# Mutations in an antibody Fv directed at an AprI/Inh family metalloprotease inhibitor

Target, an AprI/Inh family metalloprotease inhibitor from Microvirga: MISKDDPGPPAPSAGPAHESPPGVFTAPKRASSFAGSWRATDSKGVSCTIHLSSVSSLDLYKASISKCASESLRNVNTWSFSPDRIVLFSRGSEIAQLSGTEASLRGTLGTSGLALTMTR

Starting Fv, with heavy (HC) and light (LC) chains each numbered sequentially: VH: EVHLVESGGALVKPGGSLKLSCAASGFPIKTLSMSWVRQTPDKRLEWVATIIGSAGRIYYPDSVKGQFTISRDNAKNTLYLQMSSLKSEDTAMYYCSISDSYVKDYWGQGTSVTVSS VL: DVLMTQTPLSLPVSLGDQASISCKSSQSLVDSDGGTWFEWYLQKPGQSPKLLVYKVSDRASGVPDRFSGSGSGTDFTLKISRVEAEDLGTYYCFQYQLSNQAFGGGTKLEIK

Co-folded model of the target and the binder:
Amino acid sequence: MISKDDPGPPAPSAGPAHESPPGVFTAPKRASSFAGSWRATDSKGVSCTIHLSSVSSLDLYKASISKCASESLRNVNTWSFSPDRIVLFSRGSEIAQLSGTEASLRGTLGTSGLALTMTR
Amino acid sequence: EVHLVESGGALVKPGGSLKLSCAASGFPIKTLSMSWVRQTPDKRLEWVATIIGSAGRIYYPDSVKGQFTISRDNAKNTLYLQMSSLKSEDTAMYYCSISDSYVKDYWGQGTSVTVSS
Amino acid sequence: DVLMTQTPLSLPVSLGDQASISCKSSQSLVDSDGGTWFEWYLQKPGQSPKLLVYKVSDRASGVPDRFSGSGSGTDFTLKISRVEAEDLGTYYCFQYQLSNQAFGGGTKLEIK
């Protein structure tokens, strides 16, 4: 039950609007905000399904790959979250860095430099 | 061509300290998973430290936590292992290794550490 | 901590034999769609270890198809369909979960 969805202030159902432009009062994004299934597609149209789990072992979260035509992505097994990016890993080596929204991420594959998009 | 060359192994007395190096050539190591693995005289392999990614996340087994420190100098393309409070059970051949995203592994030839009074 | 137990410790063979090496973990390794990072290594005499198999059953680059890995949960197996001289050495299983990485004790494959 976080600030944006809190019932309004008492005196009016329209209590003081504390909402501000994105980036001022928005709650920090969390790893769980990005968890779930994504379609990943590189600039050559090669695609995979990536499942980002919010289950972690210490500092990284688990990931899995299915329906994957990408040699670069098929071995992704963990991911990390920070406020400005998502990083995909294979055995701890970085595969891709992405940024964007909870519905659309963009970045590059580290080895090829190909553009990479993740959508859902 | 990828090469890993470990160095810095020596004979040290119990309680001593030693810093191992692993020089990498052939590609930058900044985004890679790099590990130190030791092989004891009985031929057992034991993982002792890993550093991953450009953020430099670090992992140790409990057996060496607080005793060993892994670090990486990306400008020198070199991995380090600082060892302190050395004990006879730390006697081993120390390898550095890299796991890349194409599922090749790279290992050096090792550097020998002997802890003996 | 995850313990990895290999059997047998020594496996004498004749060239051309089939060989089978077992590795058991003390805890279930992740084998769902989140990936099971279980590996086999071969160390030939005088050499550093080399990766043979990753993700339980995927052969590393350049590894012949006579090597096959299998298993799930806690029980894993490496099979060699026809042992050749270059296959001799010590085999190690390995599990990888960033903060909890462990090798098995090794299995020496040697000529009878």

All structures and binding outcomes described here come from computation rather than measurement.

## Step 1: LC L98V

LC L98V outperforms the starting design in silico and becomes the parent sequence. The shorter side chain in CDR-L3 still rests against target L60. Elsewhere, HC R57 gains a salt bridge and HC Y59 a hydrogen bond, both to target D59, and LC D33 meets target S53. Valine may let this target loop settle better against CDR-H2.

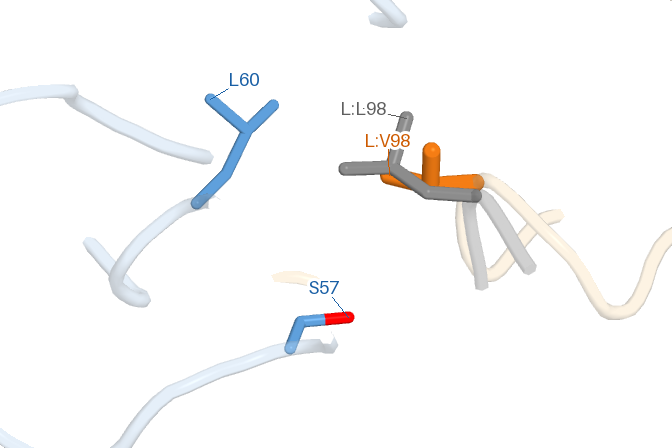
LC L98V beside target S57 and L60, with the old side chain gray, the new one orange and the target's residues blue. Each close-up shows one of several predicted models, with close polar atoms joined by dashes; some don't hold up in repeat predictions, and the text doesn't count them.

## Step 2: LC D33S

Predicted affinity is lower with LC D33S. The CDR-L1 aspartate lies against target S53 and K62, whereas serine contacts K62, A63 and S64. New hydrogen bonds form, but LC D31 loses its salt bridge to target K62 and LC G35 a backbone bond to target N77. Removing negative charge beside the lysine probably costs more than the new bonds return.

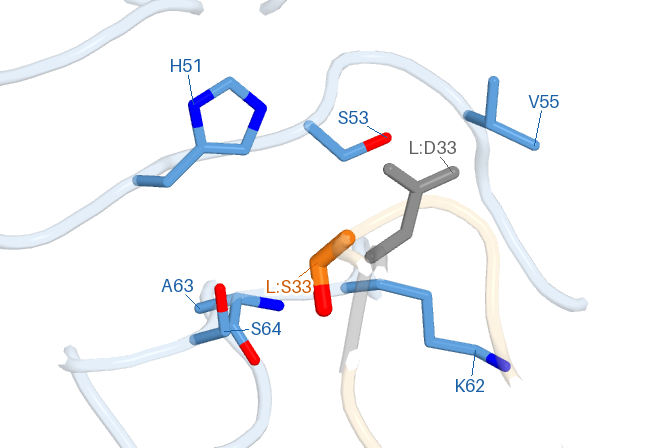
LC D33S with target S53, K62, A63 and S64.

## Step 3: HC S99N

HC S99N ranks lower than the parent sequence. Serine in CDR-H3 hydrogen-bonds to target R91 and, through its backbone, to target S93. Asparagine only leans against R91, suggesting that the larger amide fits these polar partners poorly.

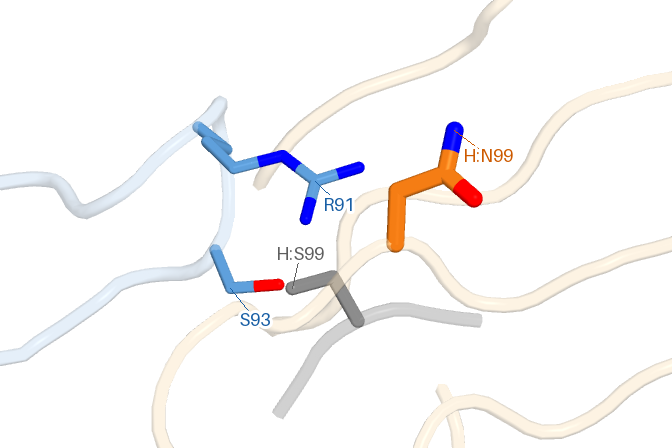
HC S99N with target R91 and S93.

## Step 4: HC Y102W + LC Y54H

HC Y102W + LC Y54H is predicted to bind much more weakly. In CDR-H3, tryptophan contacts target E71 where tyrosine contacted S72. In the LC framework, histidine gives up tyrosine's hydrogen bond to target R74 and merely grazes N75. The pose shifts and CDR-L1 loses backbone bonds. Either the added bulk or the shorter reach could be responsible.

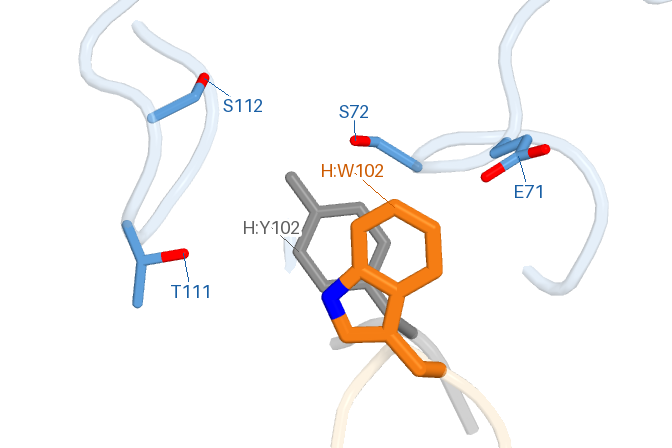
HC Y102W with target E71, S72 and T111.

## Step 5: HC S33G + HC D100E

The pair HC S33G + HC D100E underperforms in silico. Glycine in CDR-H1 bonds to target G92 and S93 through its backbone, but lacks the hydroxyl that reached the backbone of target R91. In CDR-H3, aspartate only brushed target S93, and glutamate finds no stable partner. The missing hydroxyl is a plausible cause, although the two effects cannot be separated.

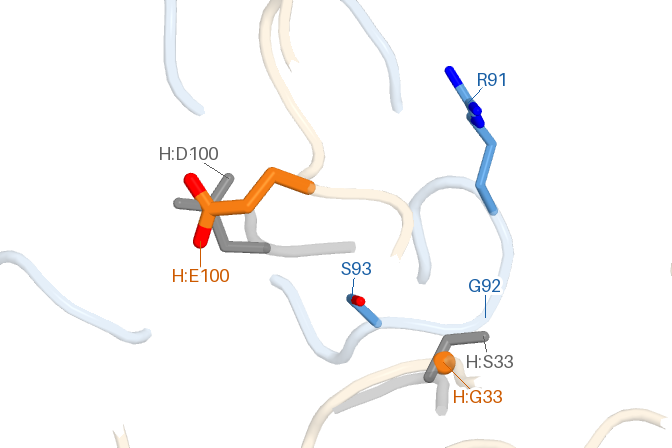
HC S33G + HC D100E with target R91, G92 and S93.

## Step 6: LC D31Q

LC D31Q is predicted to weaken binding greatly. The CDR-L1 aspartate forms a salt bridge with target K62, while neutral glutamine makes no lasting contact. LC D33 also leaves target S53 and K62, and HC R57 loses its bridge to target D59. The charge pair therefore seems to help position more than its own loop.

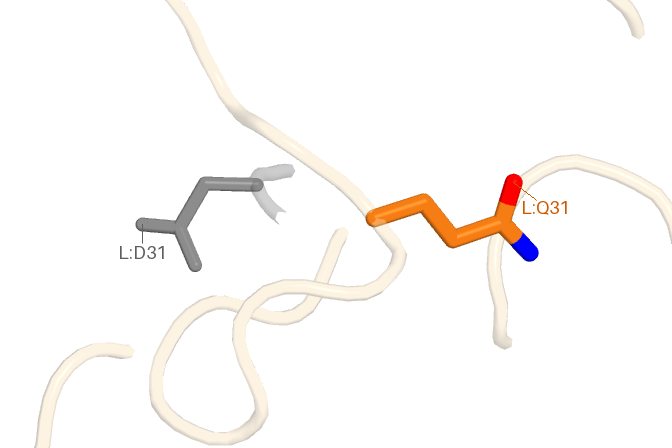
LC D31Q, with the old binder laid onto the new pose and no target residue close enough to be drawn.

## Step 7: HC A55P + LC Y96D

With HC A55P + LC Y96D, predicted affinity is far lower. Tyrosine in CDR-L3 packs against target R91 and bonds to its backbone, whereas aspartate hardly reaches it despite the opposite charge. Proline in CDR-H2 loses alanine's marginal contact with target E94, and neighboring HC S54 loses a hydrogen bond to that glutamate. Both the missing ring and a constrained backbone may contribute.

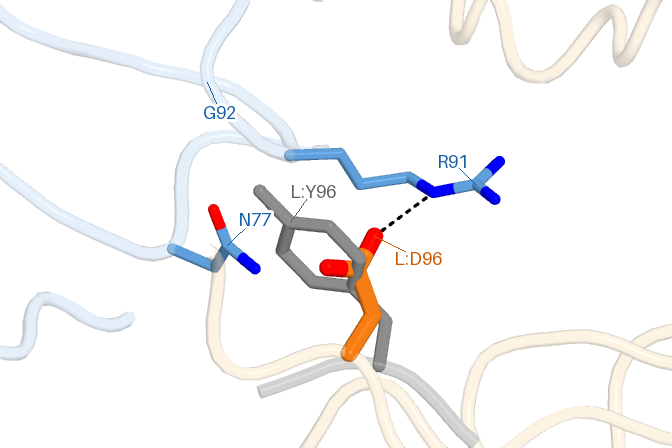
LC Y96D with target N77, R91 and G92.

## Step 8: HC S101I

HC S101I is predicted to bind more tightly and is carried forward. Serine at this CDR-H3 position contacts only target I95. Isoleucine packs against target S72, S93, I95 and T111, and adds a backbone hydrogen bond to N75. The branched hydrophobic side chain appears to fill a hollow, outweighing the contact that HC Y102 loses with target S72.

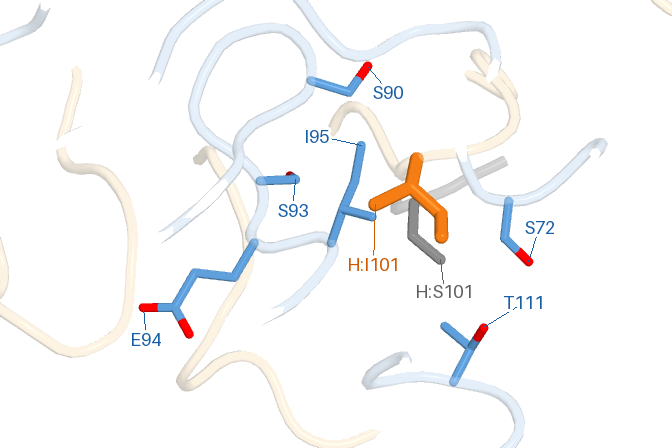
HC S101I among target S72, S93, I95 and T111.

## Step 9: HC I101L + HC V103A

HC I101L + HC V103A ranks far below the new parent sequence. Leucine retains none of isoleucine's steady contacts, and alanine loses valine's packing against target N75. Hydrophobicity alone is evidently insufficient in this part of CDR-H3. Branching close to the backbone may matter, but both residues lose it at once, so neither can be singled out.

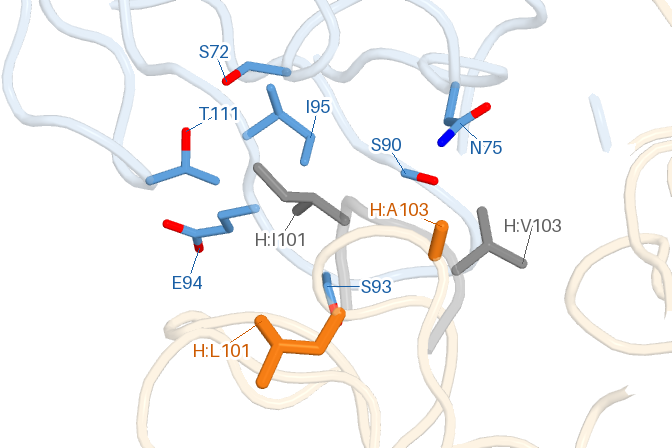
HC I101L + HC V103A with target S72, N75, I95 and T111.

## Step 10: HC S54L + HC Y59S

Combining HC S54L + HC Y59S in CDR-H2 sharply lowers predicted affinity. Leucine keeps the backbone bond to target E94 but cannot replace serine's side-chain bond. At HC position 59, serine abandons tyrosine's partners, target L58 and D59, for K4 and D5 near the target's N-terminus. The pose moves and HC R57 loses target D59 and L60, suggesting that one or both original residues help seat the loop.

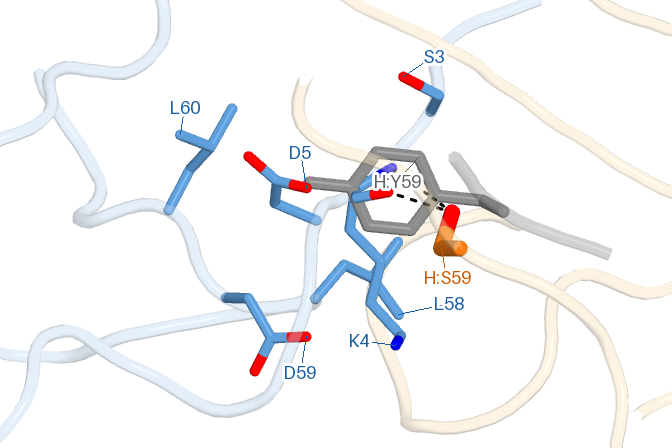
HC Y59S with target K4, D5, L58 and D59.

## Step 11: LC F94Y

LC F94Y leaves predicted affinity essentially unchanged, and the parent sequence is retained. Phenylalanine in CDR-L3 only skims target R91, and tyrosine makes no steady target contact. A salt bridge appears between HC D105 and target R91 without an evident net benefit.

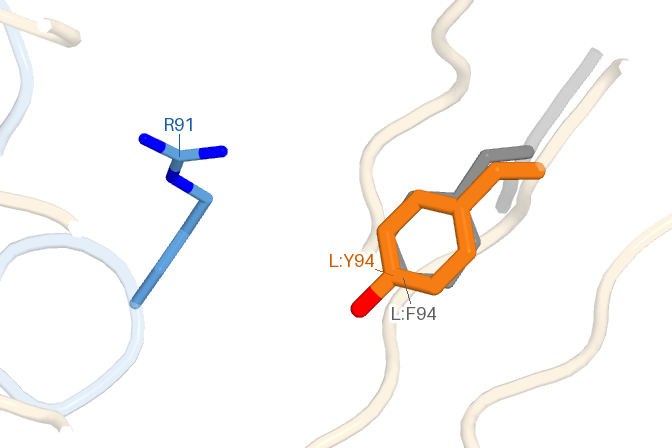
LC F94Y near target R91.

## Step 12: HC Y102L + LC S99G

HC Y102L + LC S99G ranks higher, and both mutations enter the parent sequence. Leucine trades tyrosine's hydrogen bond to target T111 for packing against S72, while still contacting E71. Glycine in CDR-L3 gives up most of serine's contact with target L58. HC S99, D100 and D105 all gain contacts with target R91. CDR-H3 may close more snugly around the arginine, though neither mutation can be credited alone.

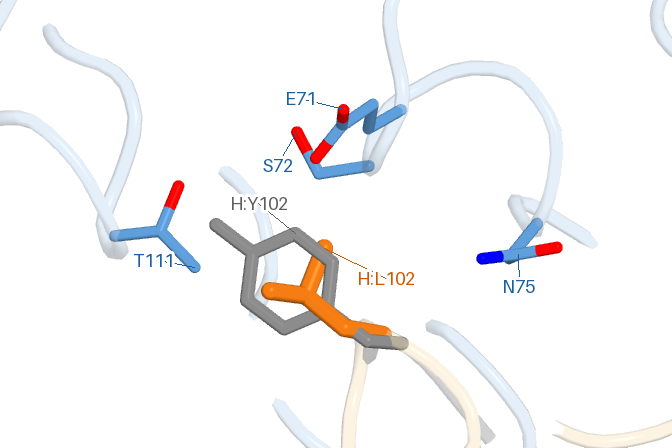
HC Y102L with target E71, S72, N75 and T111.

## Step 13: HC Y59R

HC Y59R underperforms in silico by a wide margin. Arginine preserves tyrosine's packing against target L58 and D59 and replaces its hydrogen bond to D59 with a salt bridge. However, HC R57 loses its own bridge to that aspartate, and HC G53 loses its backbone bond to target G92. The two arginines may compete for one partner and unsettle CDR-H2.

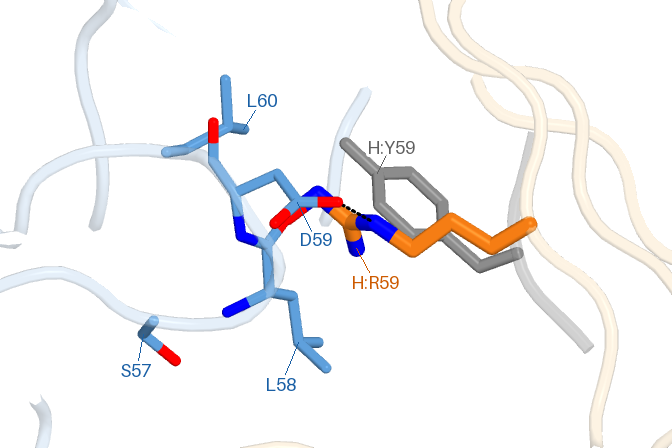
HC Y59R with target S57, L58, D59 and L60.

## Step 14: HC L32M + LC G35R

Much weaker binding is predicted for HC L32M + LC G35R. Methionine in CDR-H1, like leucine, scarcely touches target G92 and S93. In CDR-L1, arginine exchanges glycine's backbone bonds to target N77 for a bond to the backbone of V76. HC S99 and D100 also lose contacts with target R91. Crowding at the former glycine is plausible, but methionine could also disturb the Fv internally.

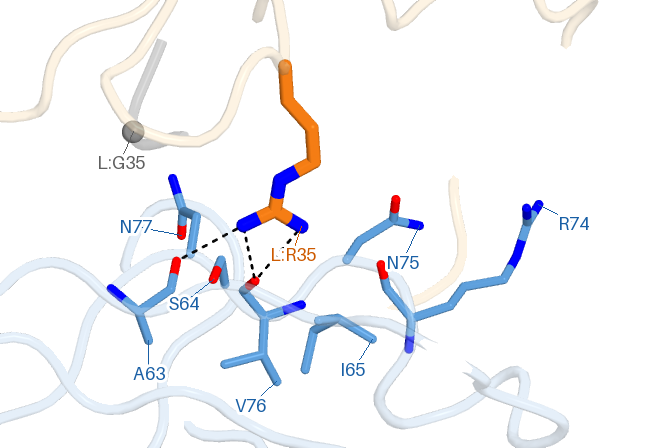
LC G35R near target R74, N75, V76 and N77, with the old binder laid onto the new pose.

## The final design and what the target favors

The best design carries HC S101I + HC Y102L + LC L98V + LC S99G. It ranks far higher than the starting design, and its interface is predicted with confidence.

Final sequence: VH: EVHLVESGGALVKPGGSLKLSCAASGFPIKTLSMSWVRQTPDKRLEWVATIIGSAGRIYYPDSVKGQFTISRDNAKNTLYLQMSSLKSEDTAMYYCSISDILVKDYWGQGTSVTVSS VL: DVLMTQTPLSLPVSLGDQASISCKSSQSLVDSDGGTWFEWYLQKPGQSPKLLVYKVSDRASGVPDRFSGSGSGTDFTLKISRVEAEDLGTYYCFQYQVGNQAFGGGTKLEIK

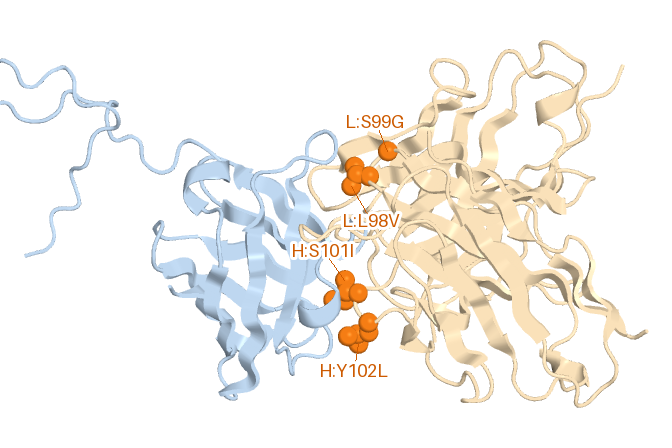
The final complex, with the target pale blue, the binder pale orange and side chains that differ from the start shown as orange spheres.

The predictions favor a binder that surrounds target R91 with aromatic rings (LC W37 and Y96), acidic groups (LC E39 and HC D105) and small hydroxyl side chains (HC S33 and S99). HC T31, G53 and S54 hydrogen-bond to the adjoining target G92 and E94. Isoleucine at HC 101 suits the patch around target I95, flanked by HC L102 and V103.

Target K62 favors the aspartates at LC 31 and 33, while LC G35 bonds to target N77, and LC Y54 and D58 engage target R74. The target's L58–L60 loop is best served by LC V98, HC Y59 and a single arginine, HC R57.

The predictions argue against neutralizing the CDR-L1 aspartates, enlarging HC S99 to asparagine or placing a second arginine beside target D59. Paired mutations suggest, less conclusively, avoiding bulk at LC 35, the loss of the tyrosines at LC 54 and 96, and the loss of the hydroxyls at HC 33 and 54. A new salt bridge is not in itself a predicted gain, especially when it displaces an existing one.